Designing a nanobody against the ribonuclease VapC

The site on the bacterial ribonuclease VapC poses a chemical problem: its helices display greasy leucine and phenylalanine side chains among acids and arginines. A binder has to cover nonpolar surface while accommodating charges of both signs.

Target sequence: MRVFLDTNVLVAAFATRGLCADVLRDVLAEHELVVGEVVLAELGRALTRRLRLPETAVEEILEFLREHEVVPKPKEPASLPVRDLADRWILASALAARANVLITGDRDLLDIAAPAPLRILDPRAFWELARRRR

Starting nanobody: QVQLVESGGGLVQVGGSLRLSCVVSGSKSRLYLVGWYRQAPGKRREMVADIIVGISPNYAGSVKGRFTISRDNAKKTSYLQMNNVKPEDTGVYYCRLITPPGYWGQGTQVTVSS

A model of the two together, with the target as the first chain:
Amino acid sequence: MRVFLDTNVLVAAFATRGLCADVLRDVLAEHELVVGEVVLAELGRALTRRLRLPETAVEEILEFLREHEVVPKPKEPASLPVRDLADRWILASALAARANVLITGDRDLLDIAAPAPLRILDPRAFWELARRRR
Amino acid sequence: QVQLVESGGGLVQVGGSLRLSCVVSGSKSRLYLVGWYRQAPGKRREMVADIIVGISPNYAGSVKGRFTISRDNAKKTSYLQMNNVKPEDTGVYYCRLITPPGYWGQGTQVTVSS
């Protein structure tokens, strides 16, 4: 599957061991990771400011992610009824990437999953699917 | 082309130690995501340890506290230090460069004897 991870899922994966790190490992091993420029920009800021990683570590992480398919920022945000503008850019990026799955913990995105050709799952829901395939 | 070559396998006594090496050659300049897997006879290949850039190493529960994964980007080499080995550690050990398109080594046999 083509799997798009939102910014906060990636931040959590790099912050500590846990569900999001396991999800990232599974996506890297069993699926195609697709990333957006919008996500990379947000991630770079979060790794620096929230996790306080050294600049060299942040650059290494972003360099690694850019070895995967990276879609440019879309021309327009998604027009769906999502309150947060950032979430509209995430959704637009996942659609532009032709992702099969968007993985997010954001309730606003999870609540609008029904009309999209793209599955929107939280990390636990995705991990439970991955465990059944083992 | 990218190639991975494992070495350091062999016969080791229960409670002993063994160090596996995986040398990566080809166009890759850095080891961002590397893992060690093993396959025992009649079982599926399973993750033993992996290391992702920016994250603490991850271990299978059965080896945690006994095995240590590391990488040396200058030598393009990953290591698996196996301490206090048990009979259930017997199998073929594979290294994997997980970054796209994904690459496997040919494996090295580890046999734990009593």

All structures and effects on binding here are computational judgments of a predicted interface, not measurements. Numbering runs sequentially along each chain, not by an antibody scheme. Each step edits the nanobody and is compared with the incumbent, the best design so far.

Q: In step 1, is binding to the target enhanced by R96V?

A: No, it is predicted to be diminished. In CDR3, R96 hydrogen-bonds to the backbone of target A29. Valine is short, has no side-chain donor and makes no lasting contact, which probably explains the loss. The starting design remains the incumbent.

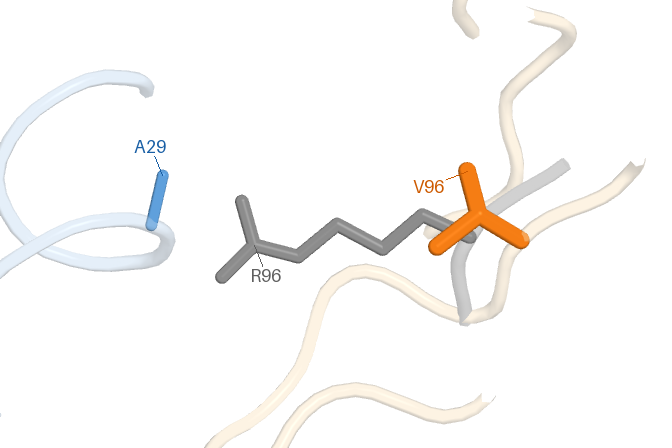
R96V near target A29, with the old side chain gray, the new one orange and target residues blue. Dashes in these pictures mark polar contacts in a single prediction; the text follows the consensus of the predictions, so the two can differ.

Q: In step 2, would you expect I52L, P57Y and N58R together to help the binder engage the target?

A: Yes, they are predicted to help greatly. All lie in CDR2. Where I52 rests against target R25, L52 reaches the nonpolar F14, L24 and F64. R58 keeps the contact N58 has with target R25, despite their like charges, and adds a salt bridge to D22. Position 57 only grazes the target before and after. Elsewhere, binder V53 gains target F14, while binder S29 and S56 hydrogen-bond to target E67 and R25, respectively. Better burial and charge pairing are plausible causes, though no edit can take sole credit. All three carry forward.

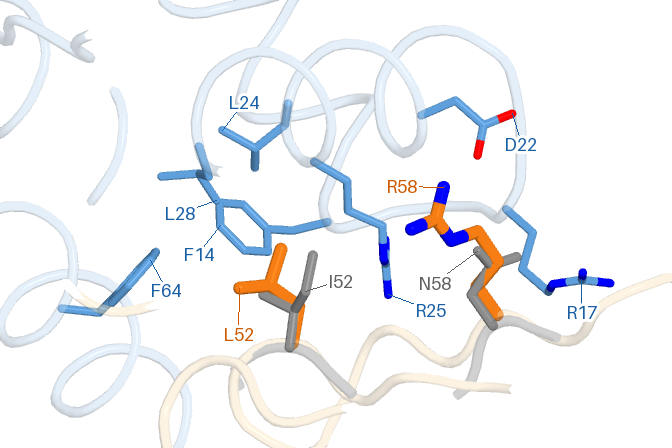
I52L and N58R with target F14, D22, L24, R25 and F64.

Q: In which direction do L52I and R96Y shift affinity in step 3?

A: Downward, by prediction. Isoleucine, which branches closer to the backbone than leucine, retreats from target F14, L24 and F64 to R25. Y96 loses the faint contact R96 now has with target A29. The retreat suggests that shape matters at 52, but the other edit may contribute. Neither is kept.

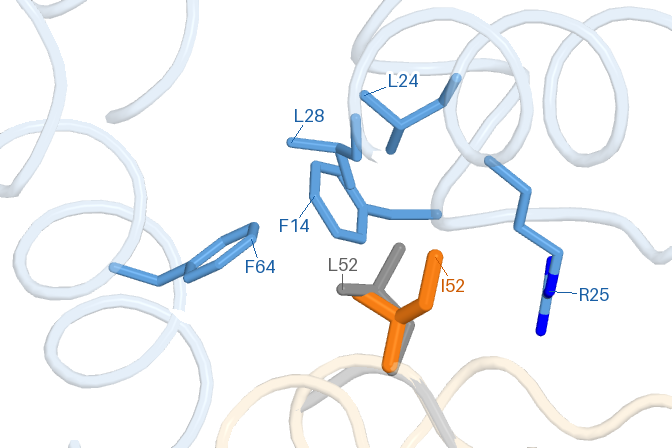
L52I with target F14, L24, R25 and F64.

Q: In step 4, does the variant with D50E, L52V and Y57F bind more tightly or more loosely than the incumbent?

A: Far more loosely, in the prediction, and it has no reliable placement from which to read contacts. These CDR2 edits lengthen the acid that pairs with target R25, shorten the leucine lying on target F14, L24 and F64, and remove a hydroxyl at the periphery. The first two look the likelier causes, but all are dropped.

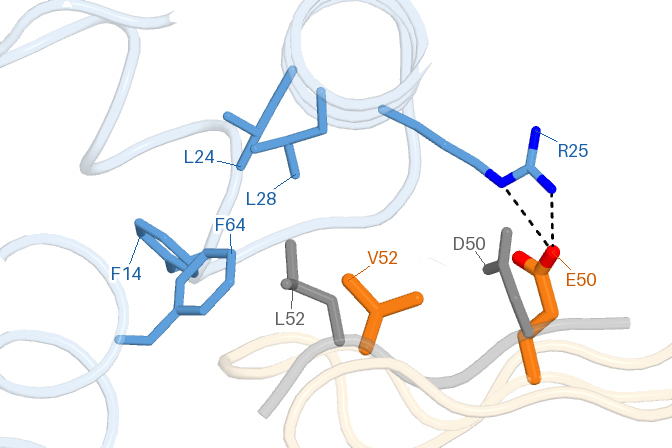
L52V and D50E with target F14, L24, R25 and F64.

Q: What happens to binding if step 5 introduces Y32R and S56N?

A: Predicted binding gets weaker. In CDR1, Y32 lies across target E60, E63, F64 and E67. R32 stays on F64 and forms salt bridges to E63 and E67. In CDR2, N56 keeps the hydrogen bonds to target R25 and adds others to the backbone of A13 and T16. Meanwhile binder L52 trades target F64 for R25, so the polar gains may cost nonpolar fit. The incumbent stands.

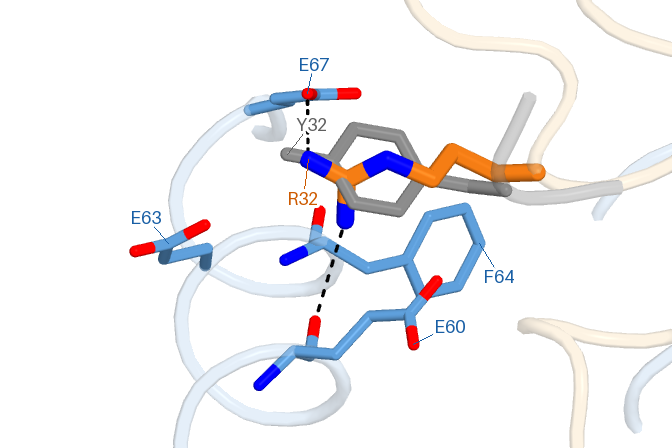
Y32R with target E60, E63, F64 and E67.

Q: Should we expect S29R to boost binding in step 6?

A: No, expect about the same. This CDR1 edit replaces a hydrogen bond to target E67 with a salt bridge. The ion pair may only just repay the cost of shedding water and ordering a long side chain. S29 stays.

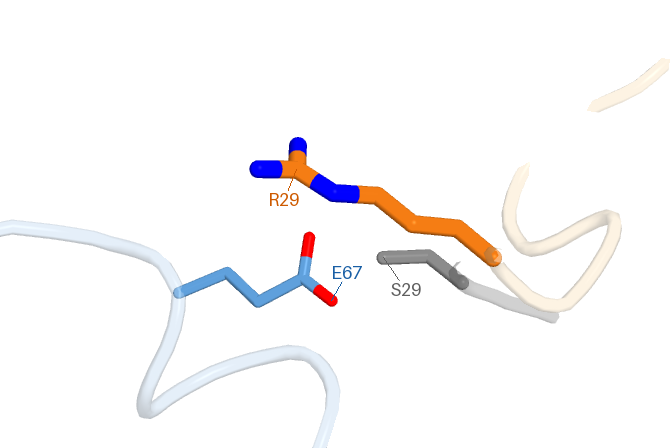
S29R beside target E67.

Q: Is binding enhanced by Y32S in step 7?

A: No, it is predicted to be essentially unaltered. Serine keeps contact with target F64 but gives up E60, E63 and E67, including the hydrogen bond to E63. Tyrosine's contacts with these acids apparently bring little net benefit. The edit is not adopted.

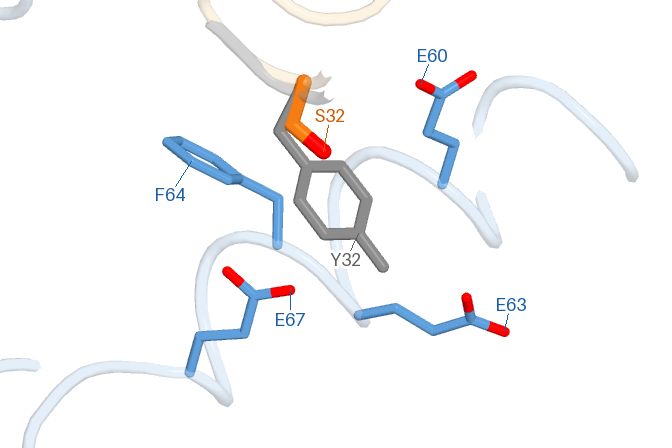
Y32S with target E60, E63, F64 and E67.

Q: In step 8, would you expect L33P, L52E and I55V to help engagement?

A: No, they are predicted to hinder it severely, and the variant cannot be placed with any certainty. In the incumbent, CDR1's L33 touches target L28, L52 covers target F14, L24 and F64, and CDR2's I55 meets target F14 and I61. Burying an acid at 52 would be costly, proline may distort the backbone, and valine has less reach. Their shares cannot be separated, and none is kept.

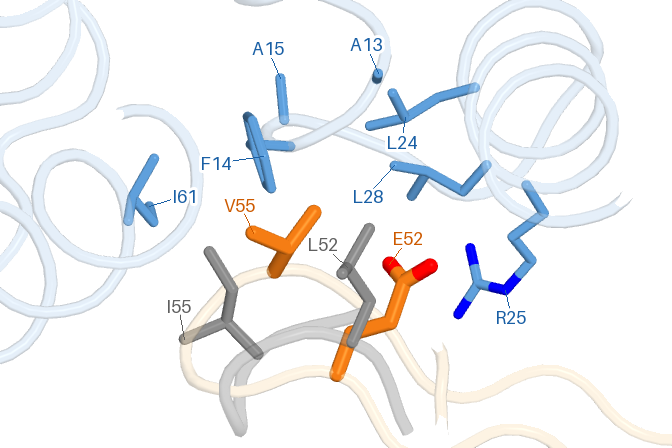
L52E and I55V, laid onto the earlier design's pose, near target F14, L24, L28 and I61.

Q: Which way do I55G, S56I and R58D move affinity in step 9?

A: Sharply downward, as modelled. Glycine abandons target F14 and I61. I56 touches F14 but loses serine's hydrogen bonds to target R25. D58 replaces the salt bridge to target D22 with a meeting of like charges, and binder L52 slips off target L24. Any of these CDR2 losses could matter, and the incumbent is unchanged.

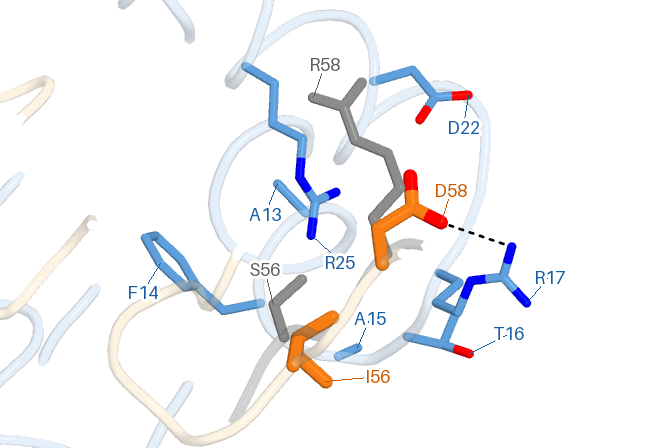
S56I and R58D with target F14, D22 and R25.

Q: In step 10, does the P100L variant bind more tightly or more loosely?

A: More tightly, the prediction says. In CDR3, P100 only brushes target H68, whereas leucine lightly meets L28, A29, H31 and E32, where a helix runs into a loop. Extra reach or a freer backbone may help, though such faint contacts do not fully explain the gain. P100L joins the incumbent.

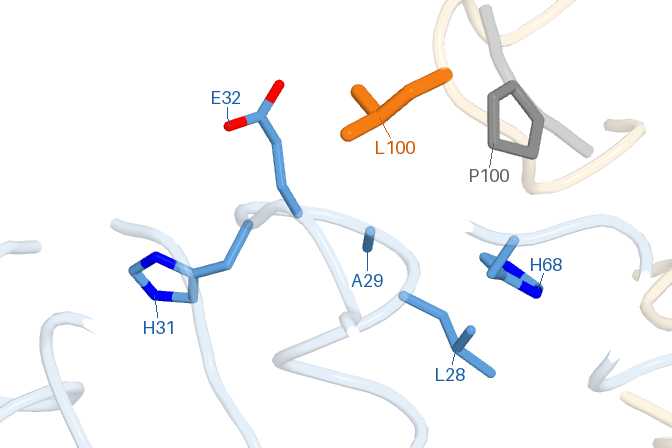
P100L with target L28, A29, H31, E32 and H68.

Q: What happens to binding with Y32W and G102S in step 11?

A: It is predicted to improve. Tryptophan spreads a larger ring over the same target E60, E63, F64 and E67, and hydrogen-bonds to E67. Position 102 in CDR3 has no lasting contact either way. Binder R30 gains a salt bridge to target E60, binder L33 reaches target R25, and binder I55 trades target F14 for A57. The ring is a plausible contributor, but an indirect effect of S102 is possible. Both carry forward.

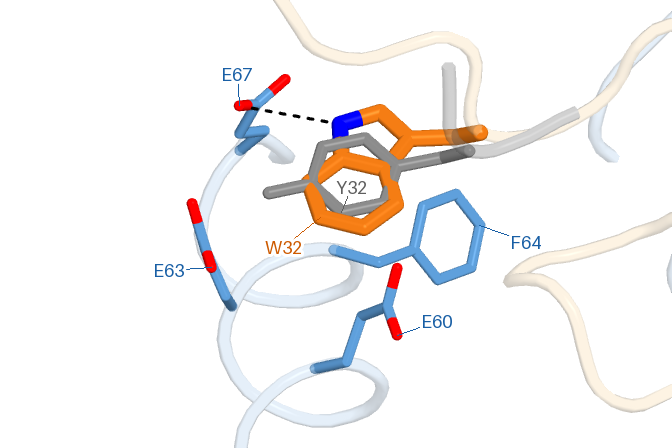
Y32W with target E60, E63, F64 and E67.

Q: Should we expect a boost from V53Y and S56W in step 12?

A: No, expect a steep decline. In CDR2, V53 nestles among target F14, E60, I61 and F64. Tyrosine hydrogen-bonds to the backbone of A57 but loses E60 and F64. W56 spreads along target F14 to R17, keeping only its backbone hydrogen bond to R25. Binder L52 loses target F14, and binder W32 no longer lies against target E63 and E67. The added bulk seems to unseat its neighbors, and both edits are dropped.

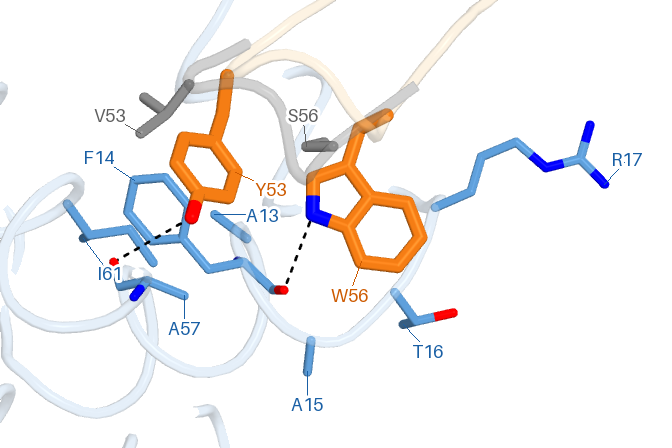
S56W and V53Y with target F14, R17, A57 and I61.

Q: Is binding enhanced by S29K in step 13?

A: No, computed binding is essentially unaltered. Serine's hydrogen bond to target E67 gives way to a glancing contact. As with arginine, a positive charge here seems to offer no advantage, so S29 remains.

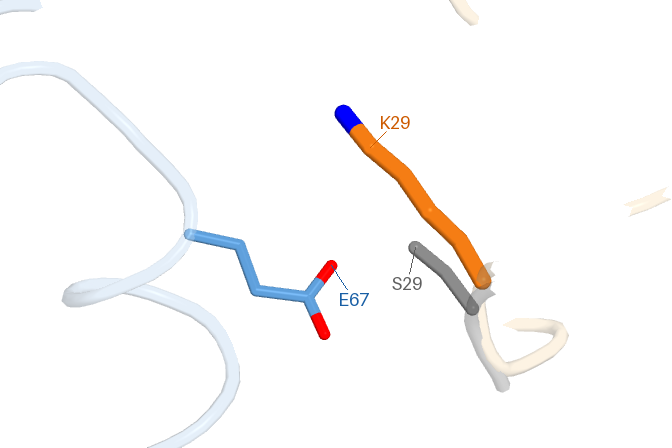
S29K beside target E67.

Q: Would you expect V53S to help engagement in step 14?

A: No, it is predicted to hinder it greatly. Serine keeps target F14 but loses E60, I61 and F64. Binder L52 also loses F64, and binder W32 loses E63 and its hydrogen bond to E67. Since this edit is made alone, it suggests that valine's nonpolar bulk seats the surrounding interface. V53 stays.

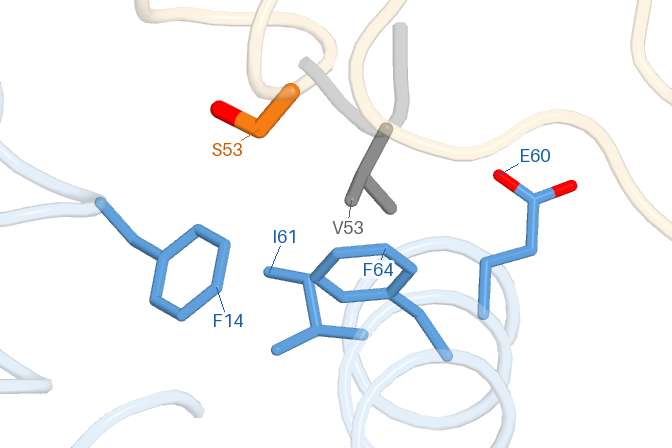
V53S with target F14, E60, I61 and F64.

Q: In which direction does L33E shift affinity in step 15?

A: Downward; affinity likely drops. L33 rests against target R25 and L28, while glutamate scarcely reaches either and forms no salt bridge with the arginine. The position appears to need nonpolar contact more than an opposite charge. L33 stays.

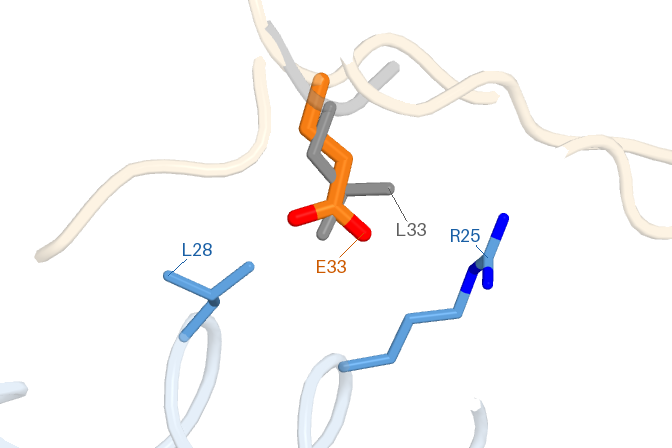
L33E with target R25 and L28.

The best design overall is the incumbent from step 11, carrying Y32W, I52L, P57Y, N58R, P100L and G102S. Its interface is confidently modelled, and it is predicted to bind far better than the start.

Final nanobody: QVQLVESGGGLVQVGGSLRLSCVVSGSKSRLWLVGWYRQAPGKRREMVADILVGISYRYAGSVKGRFTISRDNAKKTSYLQMNNVKPEDTGVYYCRLITLPSYWGQGTQVTVSS

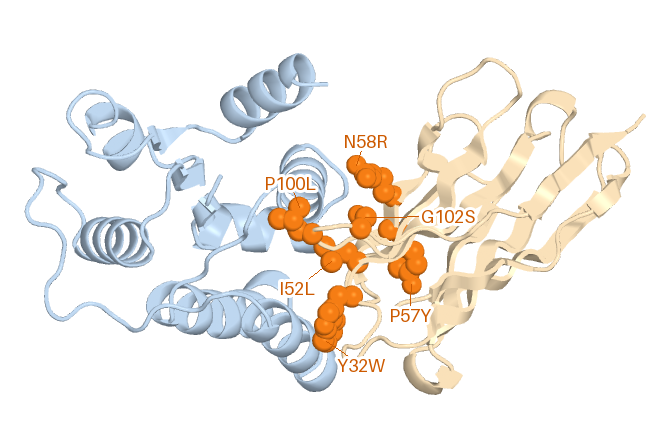
The final complex, with the target pale blue, the binder pale orange and side chains that differ from the start as orange spheres.

For this target, the predictions favor well-fitted aliphatic side chains over its F14, L24, L28, I61 and F64, supplied by binder L33, L52, V53 and I55. Single edits support L33 and V53, while the case for L52 and I55 rests on combined edits. Around this core, the favored design meets target R25 with D50 and S56, target D22 with R58, and target E60 and E63 with R30. It places W32 across target F64 and the nearby acids, although serine does about as well as tyrosine there. In CDR3, the predictions prefer arginine to valine at 96, and leucine to proline at 100, beside target E30 and H31.

They disfavor polar or charged replacements in the core and, on evidence from combined edits, large rings at binder 53 and 56 or an acid facing target D22. Positive charge at binder 29 brings no predicted gain, and added polar contacts do not appear to make up for a disturbed nonpolar fit.